# Minibinder substitutions against a Cuscuta replication protein A domain

A leucine on a β-strand, ringed by binder side chains, marks the centre of this site, with a tryptophan nearby and basic residues around the rim. The target is the replication protein A 70 kDa DNA-binding subunit B/D first OB fold domain-containing protein from Cuscuta subgen. Cuscuta.

Target sequence: MVGMWSLFREIDQSRTTWAIKARAIRVYREPAHDCFPESLEVVFHDEEGSKMHAHIPDQFINKFIGIFKDGHLFAVKNFMVEENYMFFKTSTSAYRLRFLTKVLHLRSRGFHSP

Starting minibinder, 83 residues: QSEKGYDGLSPEEKKRFDKDIKRIFDLIDKLKKKGKKKELAPYINVDIDDEEDRQDMISLMKMMSLSELEELLKEIEKIEKSQ

The two are predicted to dock like this:
Amino acid sequence: MVGMWSLFREIDQSRTTWAIKARAIRVYREPAHDCFPESLEVVFHDEEGSKMHAHIPDQFINKFIGIFKDGHLFAVKNFMVEENYMFFKTSTSAYRLRFLTKVLHLRSRGFHSP
Amino acid sequence: QSEKGYDGLSPEEKKRFDKDIKRIFDLIDKLKKKGKKKELAPYINVDIDDEEDRQDMISLMKMMSLSELEELLKEIEKIEKSQ
């Protein structure tokens, strides 16, 4: 049971612990504006080609900046799942990931990296 | 190459995997003492002094294939050897 990566189509709010293996396909900082602080944003791709957006709040930017580079594959766990309220969605999922201080990652440099 | 996690490995492959895990944690400790934690951060982020964090990371490592784990080990060894 443990040792199977979750696919993005399986992710919802029915569980509190998830482990994924996903390629970072876009990483960008969203500048602070009016009602919203700065954040770090990552779009991940799973093995089925589904996209999932990950939101890294301002208090954790310094922890995660420079880690998720475009085209690299990562194993990630201990994120939270929340509803995707973004006006212009970067993915089709109803959910997005929220990163917390307890998020663990491992980088894989698979031979098929772009 | 068919890539299976730890539970699908032969007993000999499990022994090799366990040795590689131990080596990775030893290198993380060594790099922390050398002040090279920033170079390590893109590859693995674990507080080795927190047993719960350590066990969580071992669980995540065991979801990787042996070849993936050994490539990670080689990258960490490169960091350790750099001047």

All structures and outcomes here are computed, and none has been confirmed by experiment. Each trial alters the incumbent, the best design so far, and is compared with it. Substituted residues belong to the binder, and their contact partners to the target.

Trial 1. Ser59→Asn and Met63→Asp alter helix 3, where Ser59 grazes target Lys77 and Met63 lies against Gly3, Met4, Trp5 and Ala19. Predicted binding goes down. Asn59 finds no lasting partner, Asp63 keeps only Met4 and Trp5, and binder Leu60 loses much of its packing. A carboxylate probably suits this nonpolar patch poorly, though the two effects are not separated.

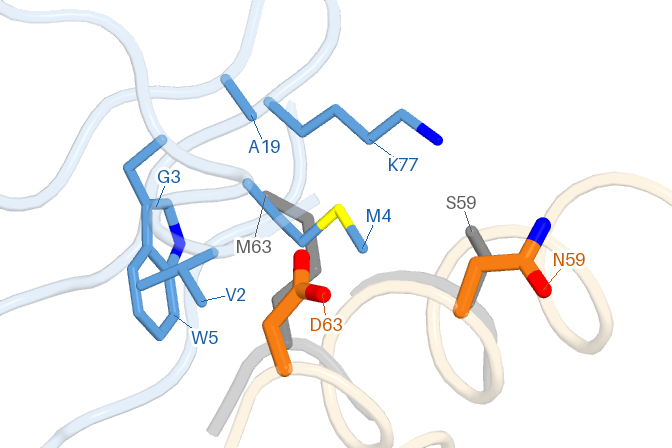
Met63→Asp and Ser59→Asn near target Met4, Trp5, Ala19 and Lys77, with old side chains gray, new ones orange and target residues blue. In every panel, a dashed line is a polar contact in that particular model; the text goes by what most predictions agree on, which may be fewer bonds.

Trial 2. Asn45→Gln changes a loop residue whose backbone pairs with target His105; Leu60→Gln changes one nestled among Trp5, Ala75, Lys77, Leu104 and Leu106. Swap these in and the binder ends up far weaker in prediction. Gln45 adds hydrogen bonds, and Gln60 bonds to the Ala75 backbone but leaves Leu104. Burying a polar amide at position 60 is the likely cost.

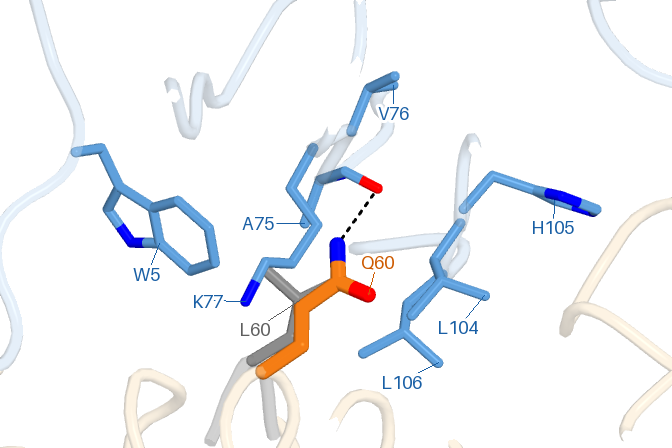
Leu60→Gln among target Trp5, Ala75, Lys77, Leu104 and Leu106.

Trial 3. Ile44→Leu, Asn45→Ala and Met61→Pro come together. Ile44 and Met61 touch target Leu106, and Asn45 pairs with His105. It would seem that the set leaves predicted affinity far lower. Those contacts survive, so they explain little. Proline may distort helix 3, and leucine may fit the loop less well.

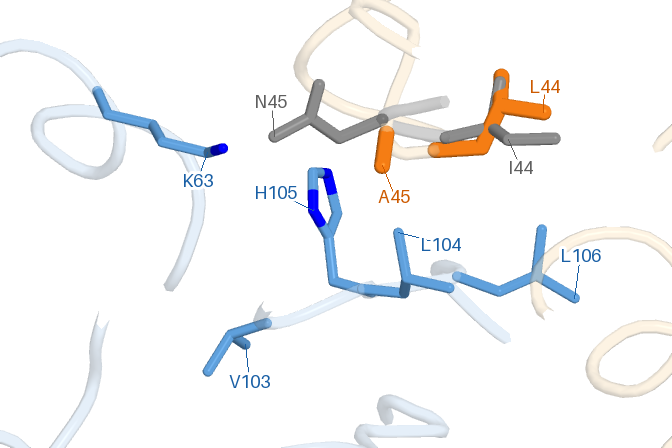
Asn45→Ala and Ile44→Leu beside target Leu104, His105 and Leu106.

Trial 4. Asp56→Tyr in helix 3, with Glu68→Tyr and Glu75→Tyr in helix 4, replaces acids that pair with target Lys77, Lys21 and Arg109, respectively. The variant is predicted to engage the target less strongly than the incumbent. Tyr68 reaches Leu106, Ser108 and Phe111, and Tyr75 meets Phe111, but this packing apparently cannot repay the lost salt bridges.

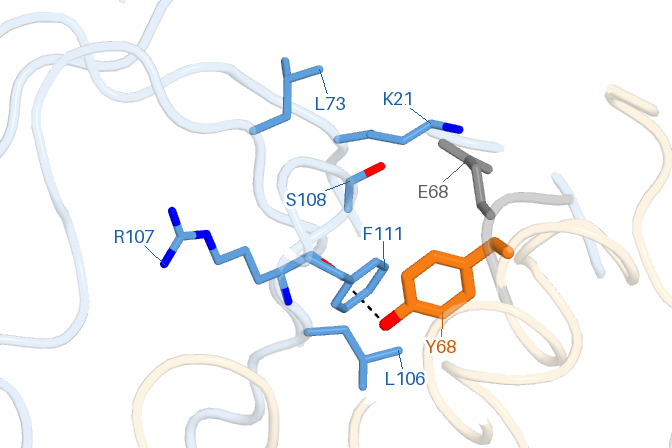
Glu68→Tyr near target Lys21, Leu106, Ser108 and Phe111.

Trial 5. Asp7→Val alters a loop residue that brushes target Val2, and Glu75→Gly replaces the partner of Arg109. Following these substitutions, the complex shows about the same computed binding, and the incumbent stays. Val7 rests on Val2, Gly75 loses the salt bridge, and binder Glu52 and Ser67 pick up target Lys102 and Arg109, respectively. Gains and losses may cancel.

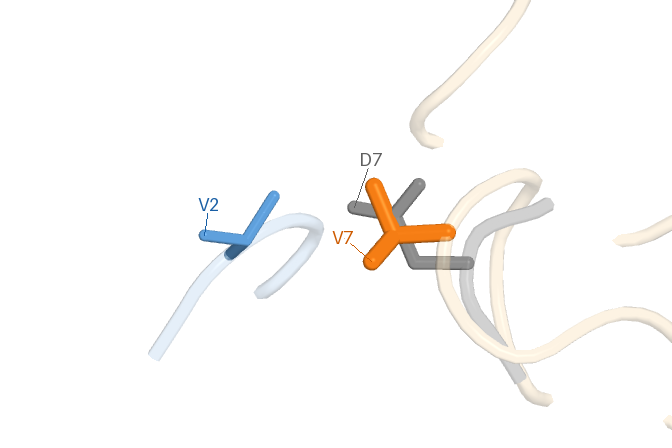
Asp7→Val beside target Val2.

Trial 6. Asn45→Gln returns at the position facing target His105, now with Glu71→Asp in helix 4, where the glutamate leans on Phe111. Predicted binding goes up, and both substitutions are carried forward. Gln45 keeps the backbone pairing, touches Leu104 and adds hydrogen bonds to His105 and the Val103 backbone. Asp71 forms a salt bridge with Arg109, as binder Asp53 does with Lys102. Either substitution could be responsible, and the result points to Gln60 as the liability in trial 2.

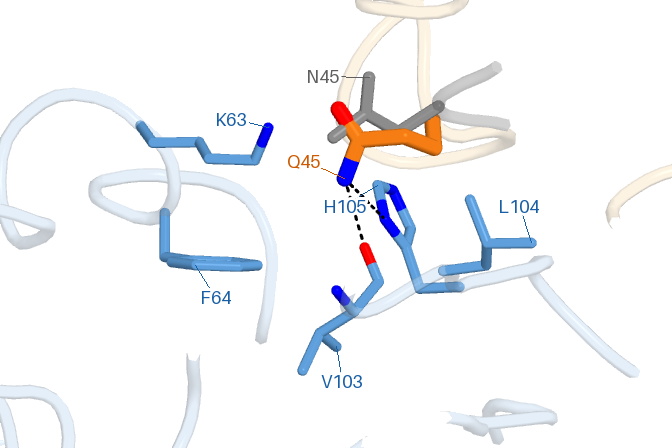
Asn45→Gln beside target Val103, Leu104 and His105.

Trial 7. Leu60→Asp and Met63→Gln replace the helix 3 residues that share target Trp5 and between them cover the surface from Met4 to Leu106. With these swapped in, the binder is expected to end up far weaker. It cannot be placed reliably on the target, so new contacts are unknown. Burying a charge in place of Leu60 is plausibly very costly.

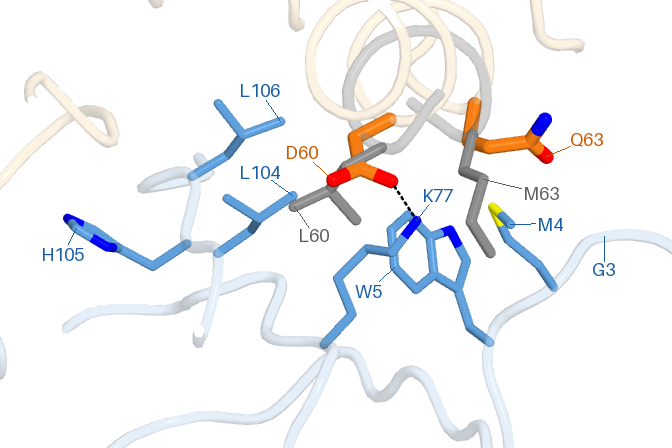
Leu60→Asp and Met63→Gln with target Met4, Trp5, Leu104 and Leu106.

Trial 8. Gly5→Pro, Ile44→Val and Gln45→Asn all fall in loops. Gly5 has no regular partner, Ile44 touches target Leu106, and Gln45 bonds to Val103 and His105. These appear to leave modelled affinity higher, and the variant becomes the incumbent. Pro5 settles against Val2 and Met4, Val44 keeps Leu106, and the restored Asn45 also bonds to Val103 and His105. Proline's added packing and rigidity may help, but its share is not isolated.

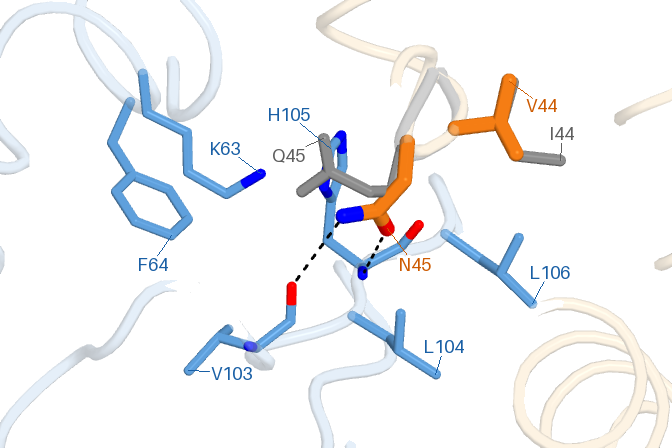
Gln45→Asn and Ile44→Val along target Val103, Leu104, His105 and Leu106.

Trial 9. Asn45→Tyr and Met63→Tyr change residues facing target Val103 to His105, and Met4, Trp5 and Ala19, respectively. In the prediction, this variant engages the target less strongly than the incumbent. Tyr45 reaches target Lys63 and pairs with the His105 backbone, but lacks the asparagine's other hydrogen bonds. Tyr63 keeps the methionine's partners. The lost bonds or the bulk of the rings could be to blame.

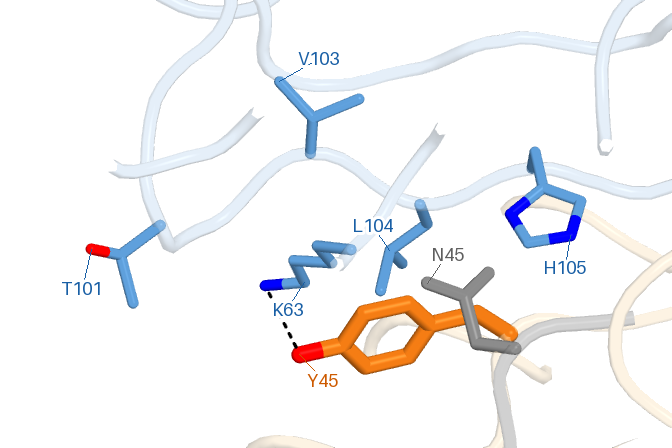
Asn45→Tyr near target Lys63, Val103, Leu104 and His105.

Trial 10. Ala41→Gly, Val44→Phe and Met63→Lys alter, in turn, a helix 2 residue bonded through its backbone to target His105, a contact with Leu106, and the cover over Met4, Trp5 and Ala19. Following these changes, the modelled complex shows greatly impaired binding. Gly41 and Phe44 keep their partners, but Lys63 loses Met4 and binder Leu60 loses Leu104. Crowding at 44, charge at 63 and a looser helix are all possible causes.

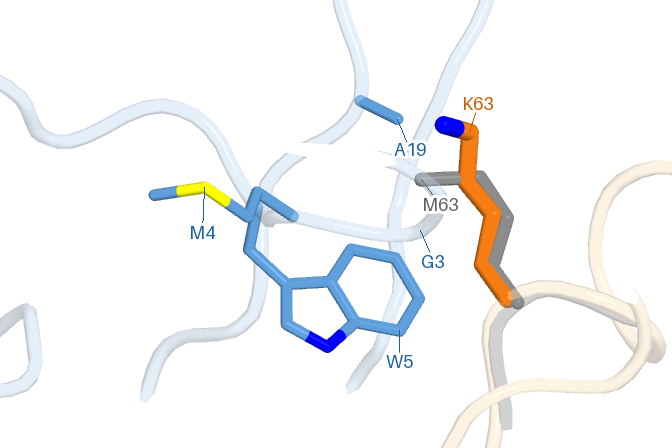
Met63→Lys near target Gly3, Met4, Trp5 and Ala19.

Trial 11. Tyr43→Glu and Val44→Glu change adjacent residues: Tyr43 lies against target Arg107 and pairs with its backbone, while Val44 touches Leu106. Predicted binding goes down sharply, and no dependable bound arrangement emerges. Although the rim is basic, an acid beside Leu106 probably disrupts the nonpolar centre.

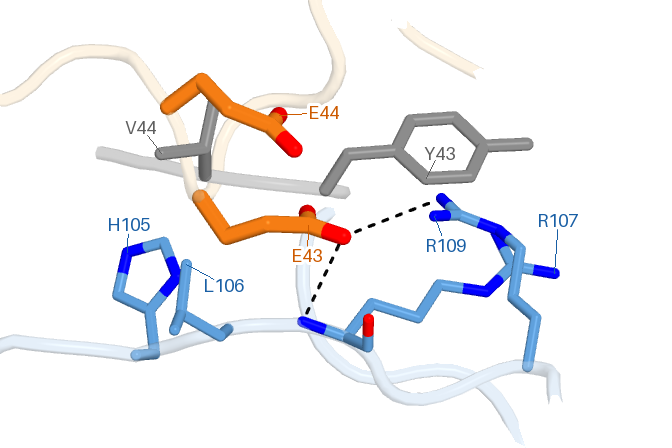
Tyr43→Glu and Val44→Glu with target His105, Leu106 and Arg107.

Trial 12. Val44→Leu and Met64→Arg alter loop contacts with target Leu106, and Glu75→Met replaces an acid paired with Arg109. Swap these in and the binder comes out far weaker by computation. Arg64 reaches Trp5 and Ser108 but sits near the like charge of Lys21. The salt bridge at 75 disappears, and binder Met57 leaves Leu106. Since trial 5 tolerates losing Glu75, repulsion at 64 or the shape of Leu44 seems the likelier cause.

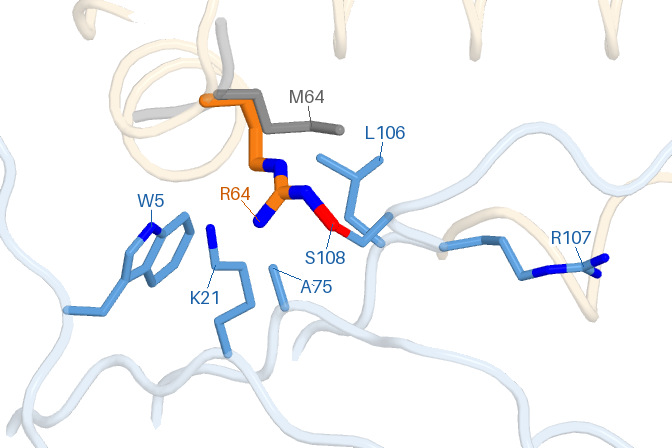
Met64→Arg among target Trp5, Lys21, Leu106 and Ser108.

Trial 13. Ala41→Met, Ile48→Phe and Asp56→Arg are combined. Ala41 bonds to target His105, Ile48 has no stable contact, and Asp56 engages Lys77, Asn78 and Leu104. It would seem that they leave predicted affinity lower. Met41 gains target Lys63 and Ile67, Phe48 stays unengaged, and Arg56 only skims Asn78 and Leu104. Reversing the charge beside Lys77 probably outweighs the added packing.

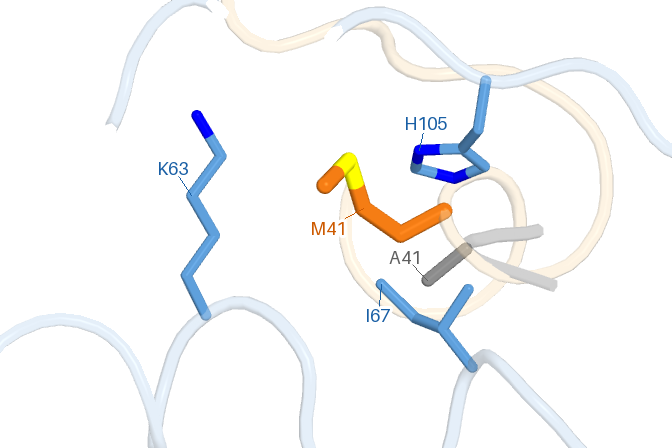
Ala41→Met near target Lys63, Ile67 and His105.

Trial 14. Ala41→Leu, at the same His105 contact, accompanies Asp53→Gln and Asp56→Glu, which replace the helix 3 partners of target Lys102 and Lys77. The variant is expected to engage the target less strongly than the incumbent. Leu41 adds Ile67, Gln53 loses its salt bridge, and Glu56 keeps Lys77 but gives up Asn78 and Leu104. Length may matter at 56 as well as charge.

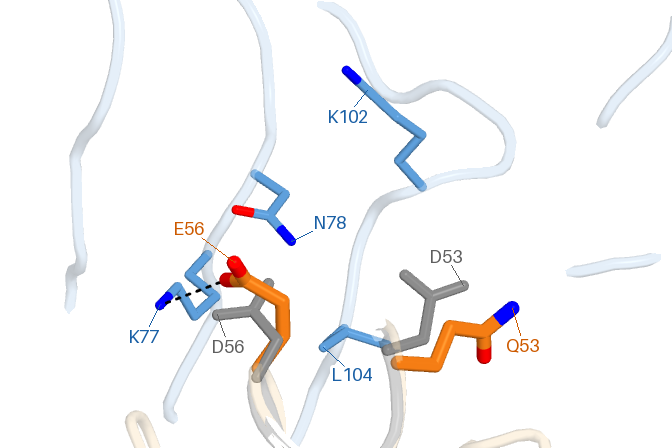
Asp56→Glu and Asp53→Gln near target Lys77, Asn78, Lys102 and Leu104.

Trial 15. Pro5→Ala replaces a contact with target Val2 and Met4. Ser59→Phe and Leu72→Tyr enlarge residues that only graze the target, the first at Lys77 and the second at Leu106 and Arg107. Afterwards, the complex shows much poorer computed binding. Both rings make closer contact, but Ala5 scarcely reaches Val2, binder Asp56 and Met57 leave Leu104, and binder Met61 leaves Leu106. The rings may wedge helix 3 out of position.

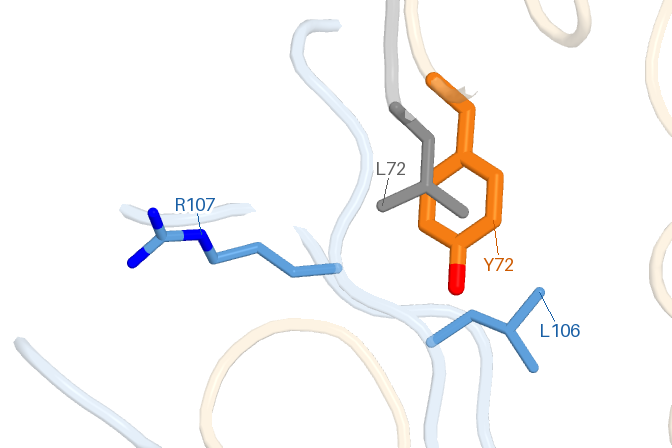
Leu72→Tyr beside target Leu106 and Arg107.

Trial 16. Asn45→His and Asp56→Ile replace residues bonded to target Val103 and His105, and to Lys77 and Asn78, respectively. Predicted binding goes down steeply. His45 keeps bonds to the strand's backbone but loses the one to the His105 side chain, and Ile56 retains only Leu104. Losing these polar links is the likely reason.

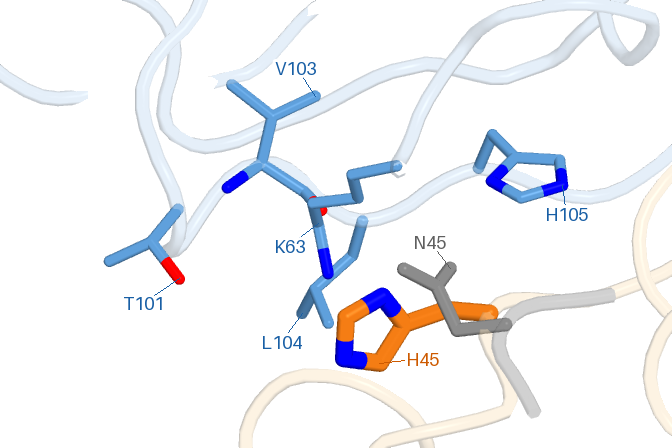
Asn45→His beside target Val103, Leu104 and His105.

The best design overall comes from trial 8. It differs from the start by Gly5→Pro, Ile44→Val and Glu71→Asp, and is predicted to bind far better, with a confidently modelled interface. Asp71 makes no steady target contact in this structure, so its contribution is uncertain.

Final sequence: QSEKPYDGLSPEEKKRFDKDIKRIFDLIDKLKKKGKKKELAPYVNVDIDDEEDRQDMISLMKMMSLSELEDLLKEIEKIEKSQ

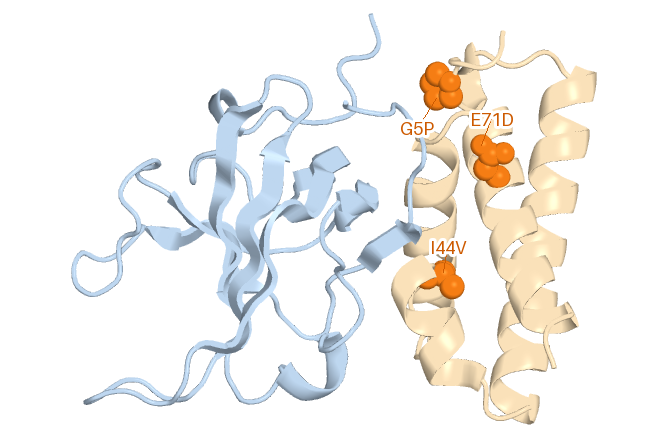
The final complex, with the target pale blue, the binder pale orange and side chains that differ from the start as orange spheres.

For this target, the predictions favor a nonpolar centre: binder Val44, Met57, Leu60, Met61 and Met64 around target Leu106, Met63 over Met4 and Trp5, and Pro5 against Val2 and Met4. Position 44 appears to prefer β-branched valine or isoleucine. Binder Ala41 and Tyr43 hold the target strand through backbone hydrogen bonds, supported by an amide side chain at 45. At the rim, the predictions favor acids, with binder Asp53, Asp56, Glu68 and the more dispensable Glu75 facing target Lys102, Lys77, Lys21 and Arg109, respectively.

Because every trial combines substitutions, these preferences are inferences. The predictions argue against polar or charged residues at 60 and 63, leucine, phenylalanine or glutamate at 44, a positive charge at 64, proline within helix 3, and replacing Asp56. They also discourage adding bulky rings, which often gain contacts here while the design as a whole loses predicted affinity.